Side-chain substitutions in a minibinder against ribosome-binding factor A

The binder covered a surface of ribosome-binding factor A from Actinomycetota made up of exposed loops, short stretches of strand and the flanks of neighbouring helices. Aromatic and proline rings lay there among polar side chains and accessible backbone groups.

Target sequence: MTRPERMRRVDEAVKQVLSETIPTLKDPRIGFVTVTAVETTRDLDHAKVWLSVFGSDRQREQTLAALEGASGVLQARINRDLKLRRTPHLEFVHDRAVAHGVRMTHLIDELTPPDEPEAEDDDRTP

The starting design was an 89-residue minibinder of three helices: GNEEILEETKELIKEQEEDFLEIMKDPEFPKEFYDMAMEIFKKVNERLDEIDPESENFEEELYDVIYEFRKEGEKAFIRLIELLEERRQ

The two are predicted to dock like this:
């Protein structure tokens, strides 16, 4: 089942604003990052922002912390550019699917103990 | 002051470069990505070294350097993702 077209347009608009605004932030702790997806609730109260960050766990943590600290600036830009009925609160989430593909190796697994086998959707198919 | 901000910025960029070089020891990463990122780090280090912390334009100059670094870094990262996806096919 697909999201309504209206919500897809909101998600894409928010993603675009964030992608253009994040590079303008002055905090040098922000590393190589890209916004991979945005998922906004229908009441516009909350938006989950999926990010992929190249680098070590430390670089990822520094980047996420810097973006959390800039939430107000990011929200203000969303409000200014999109003029939504409400400006959503932002939650930044690391996109493990992209990070897994980038690192490709056991190095990520060394830092994270195994949880459960094939926890959610699928097993280890390519 | 401006000198302190500049030195802290240089330290953070150096840490990112060191992390990059350690990660790139894995030969599975495409050479194209390595070359792109090395050029990005070379350029940002050169531009940071050219900034005069006593310049009236210090903040704008530093902002422009960091902005370009981040834009080019994102482009390189997107390219890496594309290269890895092509290999999986």

All structures were computed, and the effect of each sequence change was inferred from those predictions rather than measured. Each variant was made from, and compared with, the best design up to that point, called the reference.

1. Changing binder tyrosine 63 to glycine was read as probably making no real difference to predicted affinity. The tyrosine, in the third helix, had rested against target Thr24 and Lys26, whereas glycine made no lasting contact. That packing appeared dispensable, and the starting design remained the reference.

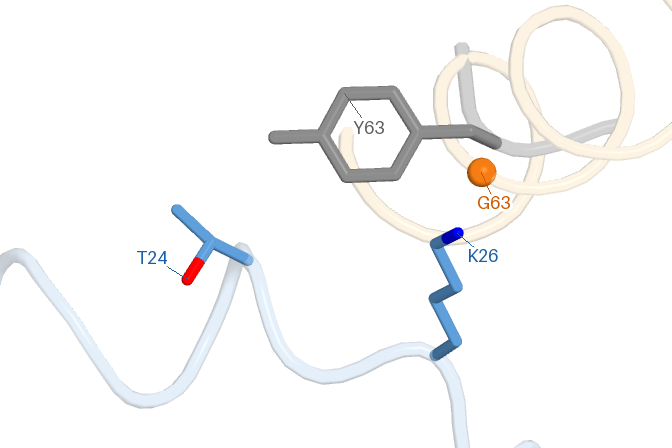
Tyrosine 63 to glycine beside target Thr24 and Lys26, with the old side chain in gray, the new in orange and target residues in blue. In every panel, a dashed line is a polar contact in that particular model; some don't hold up in repeat predictions, and the text doesn't count them.

2. Carrying phenylalanine 77 to leucine, the binder was predicted to attach far more firmly. In the third helix, Phe77 had touched target Phe32, Val33, Thr34, Ser52, Val53, Phe54 and Val102; leucine kept all but Phe54 and Val102. Binder Ala37 gained contact with target Phe32, and binder Asp19 exchanged a hydrogen bond to target Gln59 for one to the Ser56 backbone, although the salt bridge from binder Glu15 to target Arg58 was lost. The smaller hydrophobic residue may have let the helices settle better against the target. This variant became the reference.

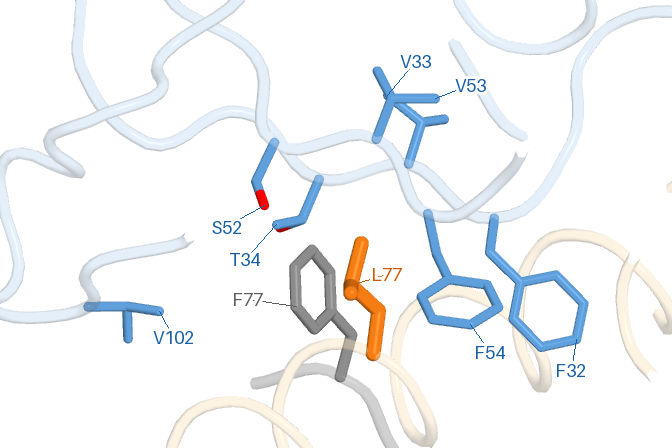
Phenylalanine 77 to leucine among target Phe32, Val33, Thr34, Ser52, Val53, Phe54 and Val102.

3. The variant combining phenylalanine 33 to leucine with arginine 70 to methionine was expected to bind far less tightly than the reference. Binder Phe33, in the second helix, had lain against target Phe54. Binder Arg70, in the third, had touched target Ile22, Pro23 and Ile30 and hydrogen-bonded to the backbone of Pro23, Leu25 and Asp27. The variant could not be placed reliably on the target, so neither substitution could be singled out, and both were dropped.

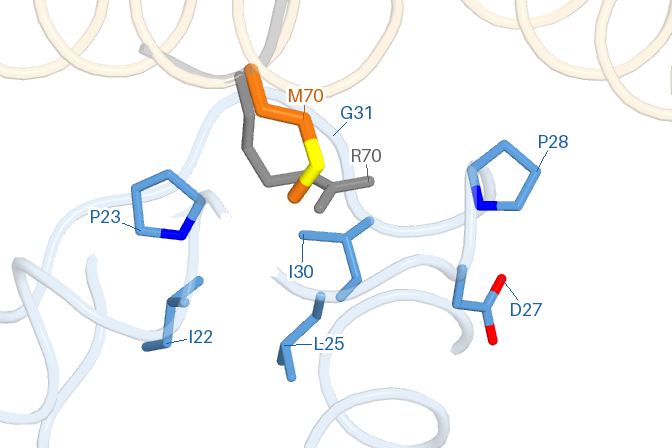
Arginine 70 to methionine, with the variant laid onto the earlier design's pose, near target Ile22, Pro23, Leu25, Asp27 and Ile30.

4. For isoleucine 23 to valine with glutamate 50 to alanine, the prediction was a probable gain in affinity. In the first helix, valine kept the contacts of isoleucine with target Phe54 and Gly55 and added Ser56. Position 50, in the second helix, made no persistent contact in either form. A shorter branched side chain may have fitted this target loop more closely, but the substitutions were not tested separately. Both entered the reference.

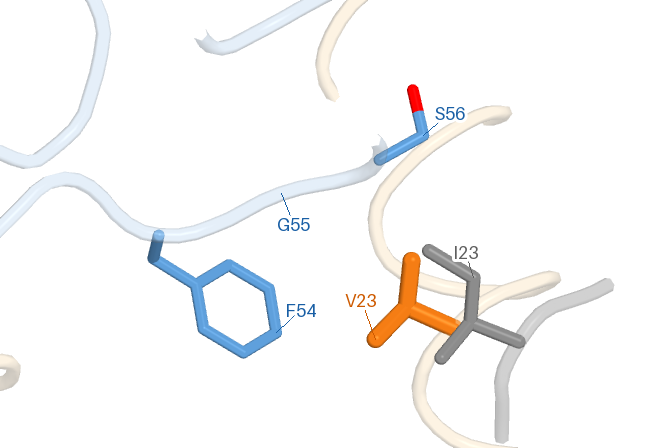
Isoleucine 23 to valine beside target Phe54, Gly55 and Ser56.

5. With glutamine 16 to methionine and aspartate 19 to threonine, both in the first helix, the binder was predicted to attach much less firmly. Gln16 had hydrogen-bonded to the backbone of target Pro28, whereas methionine, lacking a side-chain donor, simply touched Gly31. Binder Asp19 had bonded to the side chain and backbone of target Ser56, while threonine bonded to Gln59 instead. Binder Val23 also lost target Gly55 and Ser56. Loss of polar anchoring plausibly explained the joint result, and the pair was discarded.

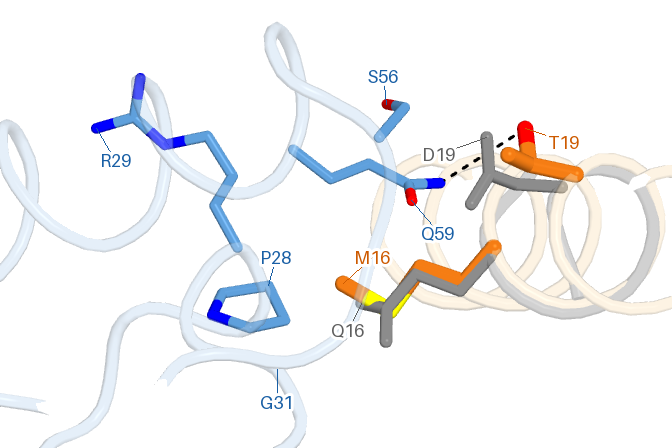
Glutamine 16 to methionine and aspartate 19 to threonine, with the old binder laid onto the new pose, near target Pro28, Gly31, Ser56 and Gln59.

6. The isoleucine 66 to tryptophan variant was expected to bind less tightly than the reference. From the third helix, isoleucine had only grazed target Leu25, Lys26 and Pro28. Tryptophan settled on Pro28, but binder Thr9 lost that same proline and binder Leu12 lost target Arg29. The bulky indole may have crowded the first helix away, and it was not kept.

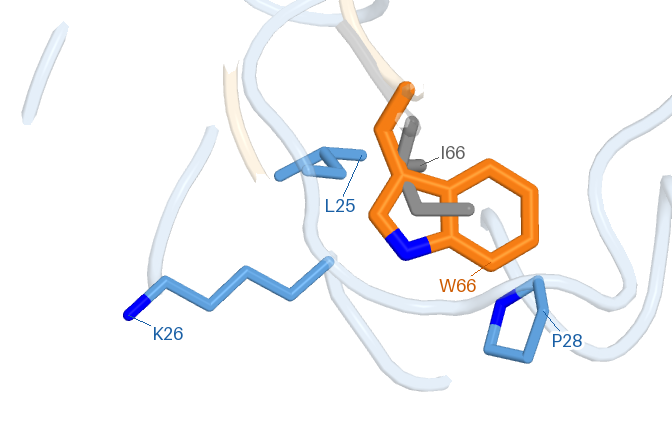
Isoleucine 66 to tryptophan beside target Leu25, Lys26 and Pro28.

7. Glutamine 16 to leucine with phenylalanine 20 to valine was read as a probable large loss in predicted affinity. Leucine touched target Gly31 and Gln59 but could not hydrogen-bond to the Pro28 backbone. Valine, also in the first helix, still met target Phe54, though with a smaller surface to offer. Binder Phe33 and Ala37 lost target Phe32, and binder Thr9 lost target Pro28. Either substitution might have unsettled the interface, and neither was retained.

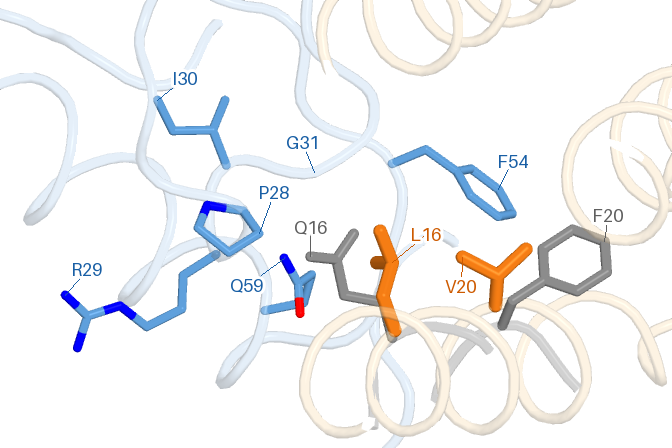
Glutamine 16 to leucine and phenylalanine 20 to valine near target Pro28, Gly31, Phe54 and Gln59.

8. Carrying isoleucine 40 to arginine and leucine 77 to tyrosine, the binder was predicted to hold the target far less firmly. Ile40, in the second helix, had shared target Phe32 with binder Leu77, which also met target Val33, Thr34 and Ser52. No dependable arrangement of the new complex emerged. A charge beside the target ring or renewed bulk at position 77 could have been responsible, and the reference stood.

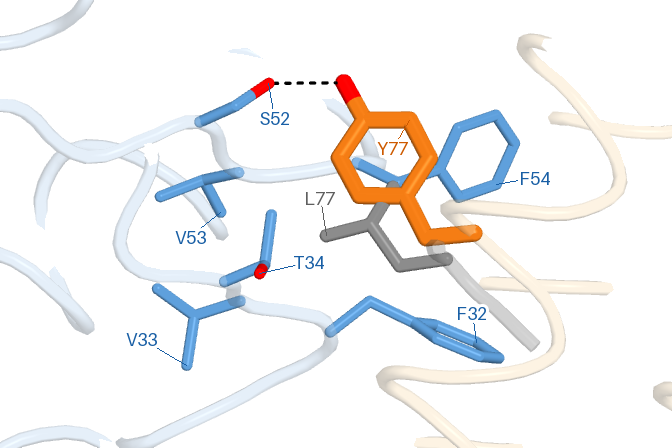
Leucine 77 to tyrosine with target Phe32, Val33, Thr34, Ser52, Val53 and Phe54.

9. The variant joining tyrosine 63 to glycine with arginine 70 to serine was expected to bind more tightly than the reference. Glycine merely brushed target Lys26, and serine kept only target Pro23, giving up the arginine's hydrogen bonds to the Leu25 and Asp27 backbone. However, binder Ile66 now rested on target Lys26 and Asp27, and binder Gln16 gained a hydrogen bond to the backbone of target Ile30, suggesting a closer approach to this loop. Because Gly63 alone had been neutral, albeit in an earlier background, serine was the likelier contributor. Both were carried forward.

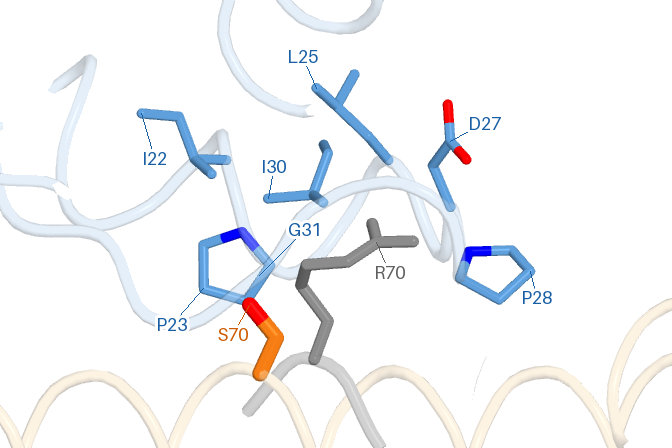
Arginine 70 to serine near target Ile22, Pro23, Leu25, Asp27 and Ile30.

10. For isoleucine 40 to tyrosine with arginine 87 to alanine, the prediction was a probable loss in affinity. Tyrosine still met target Phe32, but binder Phe69 no longer did, and binder Gln16 lost its bond to target Ile30. Alanine, late in the third helix, gave up only a marginal contact with target Thr105. Crowding around Phe32 was a possible cause, although it was not isolated, and the pair was set aside.

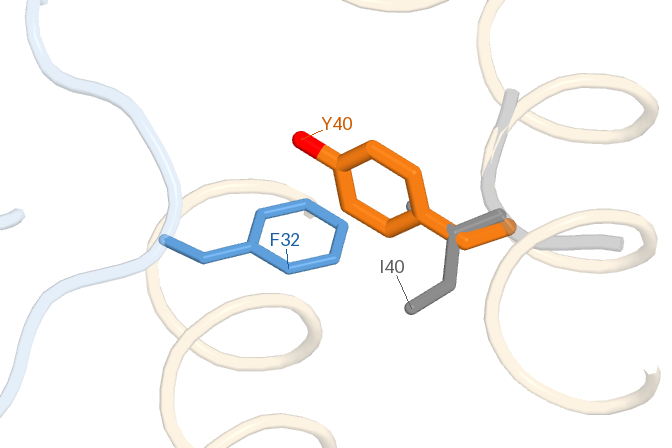
Isoleucine 40 to tyrosine beside target Phe32.

11. With leucine 84 to phenylalanine, the binder was predicted to attach about as firmly as before. This third-helix leucine had no persistent contact in the reference, and the larger ring reached target Val102. Extra packing at the rim seemed to add little, so leucine stayed.

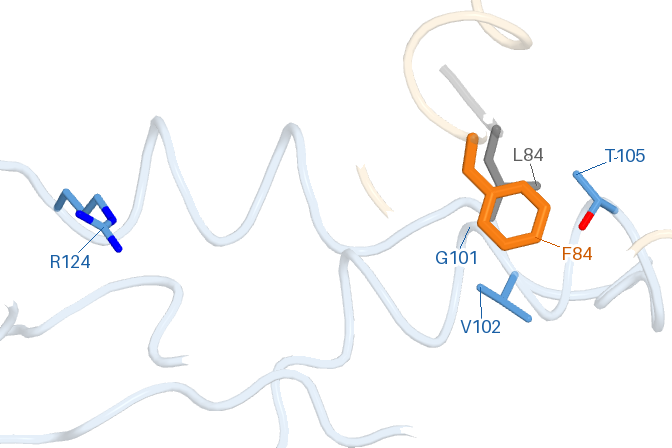
Leucine 84 to phenylalanine near target Gly101, Val102, Thr105 and Arg124.

12. The arginine 88 to asparagine variant was expected to bind about as well as the reference. Near the binder's C terminus, arginine had made no stable contact, and asparagine only skimmed target Thr105. Binder Phe29 lost target Val102 at no evident cost. The position appeared peripheral, and the reference was unchanged.

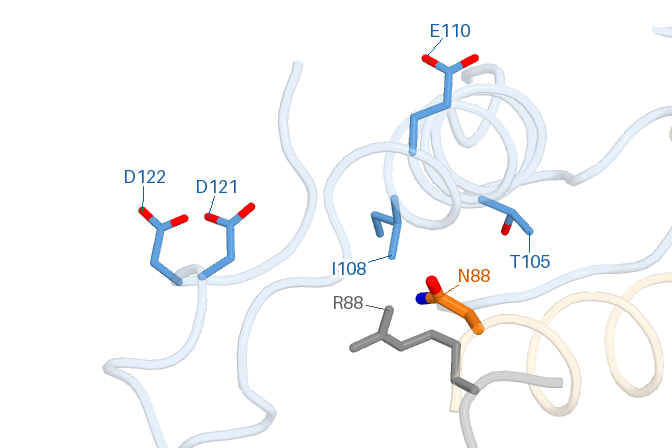
Arginine 88 to asparagine near target Thr105, Ile108 and Glu110.

13. Isoleucine 78 to serine was read as probably leaving predicted affinity unchanged. At this third-helix position, packing against target Thr34 gave way to a hydrogen bond with it. Binder Leu77 gained target Val53, while losses included the bond from binder Gln16 to target Ile30. These changes may have offset one another, and serine was not adopted.

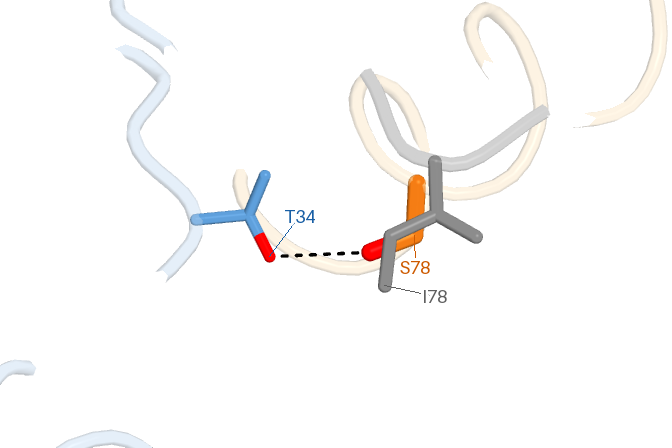
Isoleucine 78 to serine beside target Thr34.

14. Carrying lysine 71 to valine, the binder was predicted to attach with roughly equal firmness. Both residues leaned on target Pro23 from the third helix, which suggested that a hydrocarbon surface sufficed there and the charge mattered little. Lysine was retained.

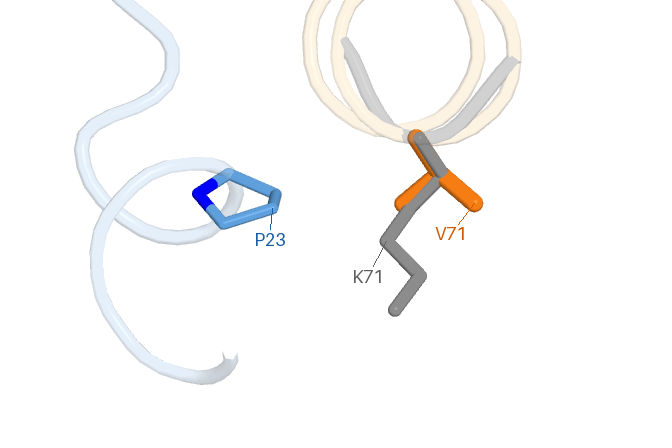
Lysine 71 to valine beside target Pro23.

15. The variant with glutamate 28 to serine and arginine 47 to lysine was expected to bind much as the reference did. In the loop after the first helix, position 28 traded a glancing contact with target Thr105 for one with His106. Position 47, in the second helix, stayed positively charged and without a lasting partner on the target. Neither substitution was kept.

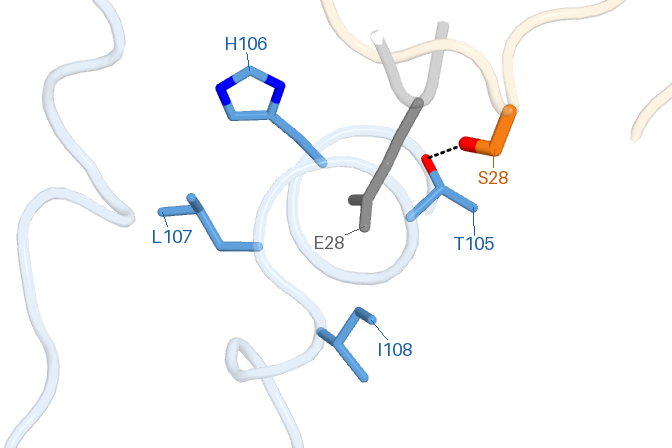
Glutamate 28 to serine near target Thr105, His106, Leu107 and Ile108.

16. For leucine 12 to tyrosine with glutamate 74 to methionine, the prediction was probably no real change in affinity. In the first helix, tyrosine kept target Pro28 and Arg29 and added Gln62. In the third, methionine lost the hydrogen bond to target Thr34 but lay across Ser19, Ile22, Pro23 and Thr34. Broader packing may have balanced the lost bond, and the reference stood.

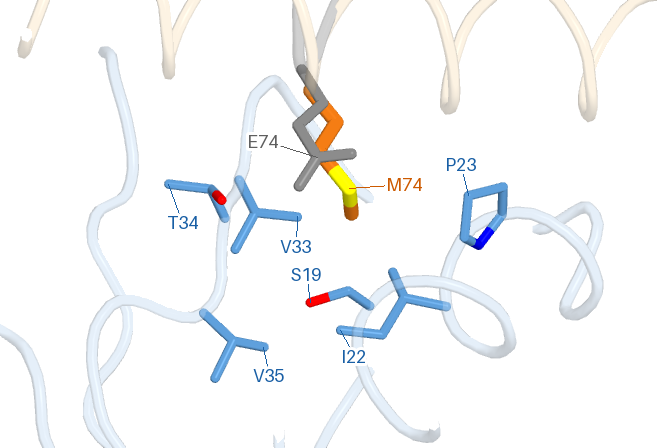
Glutamate 74 to methionine near target Ser19, Ile22, Pro23 and Thr34.

The best design overall was variant 9, which carried Val23, Ala50, Gly63, Ser70 and Leu77. Its interface was modelled with confidence, and it was predicted to bind far more tightly than the starting design.

Final sequence: GNEEILEETKELIKEQEEDFLEVMKDPEFPKEFYDMAMEIFKKVNERLDAIDPESENFEEELGDVIYEFSKEGEKALIRLIELLEERRQ

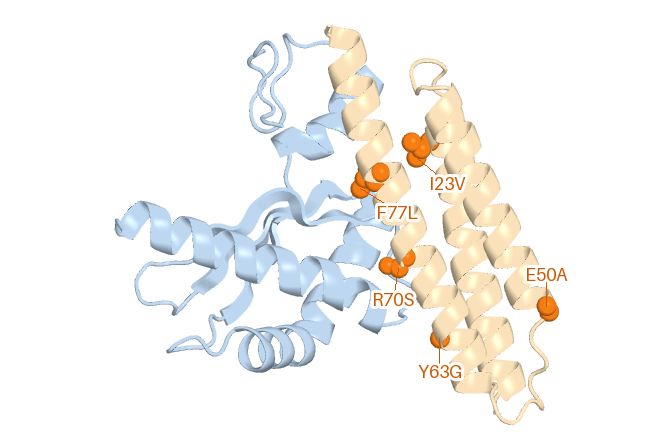
The final complex, with the target in pale blue, the binder in pale orange and side chains that differ from the start as orange spheres.

Taken together, the predictions favoured a closely fitted hydrophobic face held by polar anchors. Target Phe32 was surrounded by binder Phe33, Ala37, Ile40, Phe41, Phe69, Ala76 and Leu77, and target Phe54 by binder Phe20, Val23, Met24, Phe29, Phe33 and Leu80. Binder Gln16 hydrogen-bonded to the backbone of target Pro28 and Ile30, and binder Asp19 to target Ser56.

On the binder, the clearest preference was for leucine over phenylalanine at position 77. Paired substitutions also supported small residues at 23 and 70, an aliphatic residue at 40, aromatic rings at 20 and 33, and glutamine and aspartate at 16 and 19. The predictions argued against tryptophan at 66 and against combinations that made 16 nonpolar or put bulk or charge beside target Phe32. Added contacts at the rim brought no predicted benefit.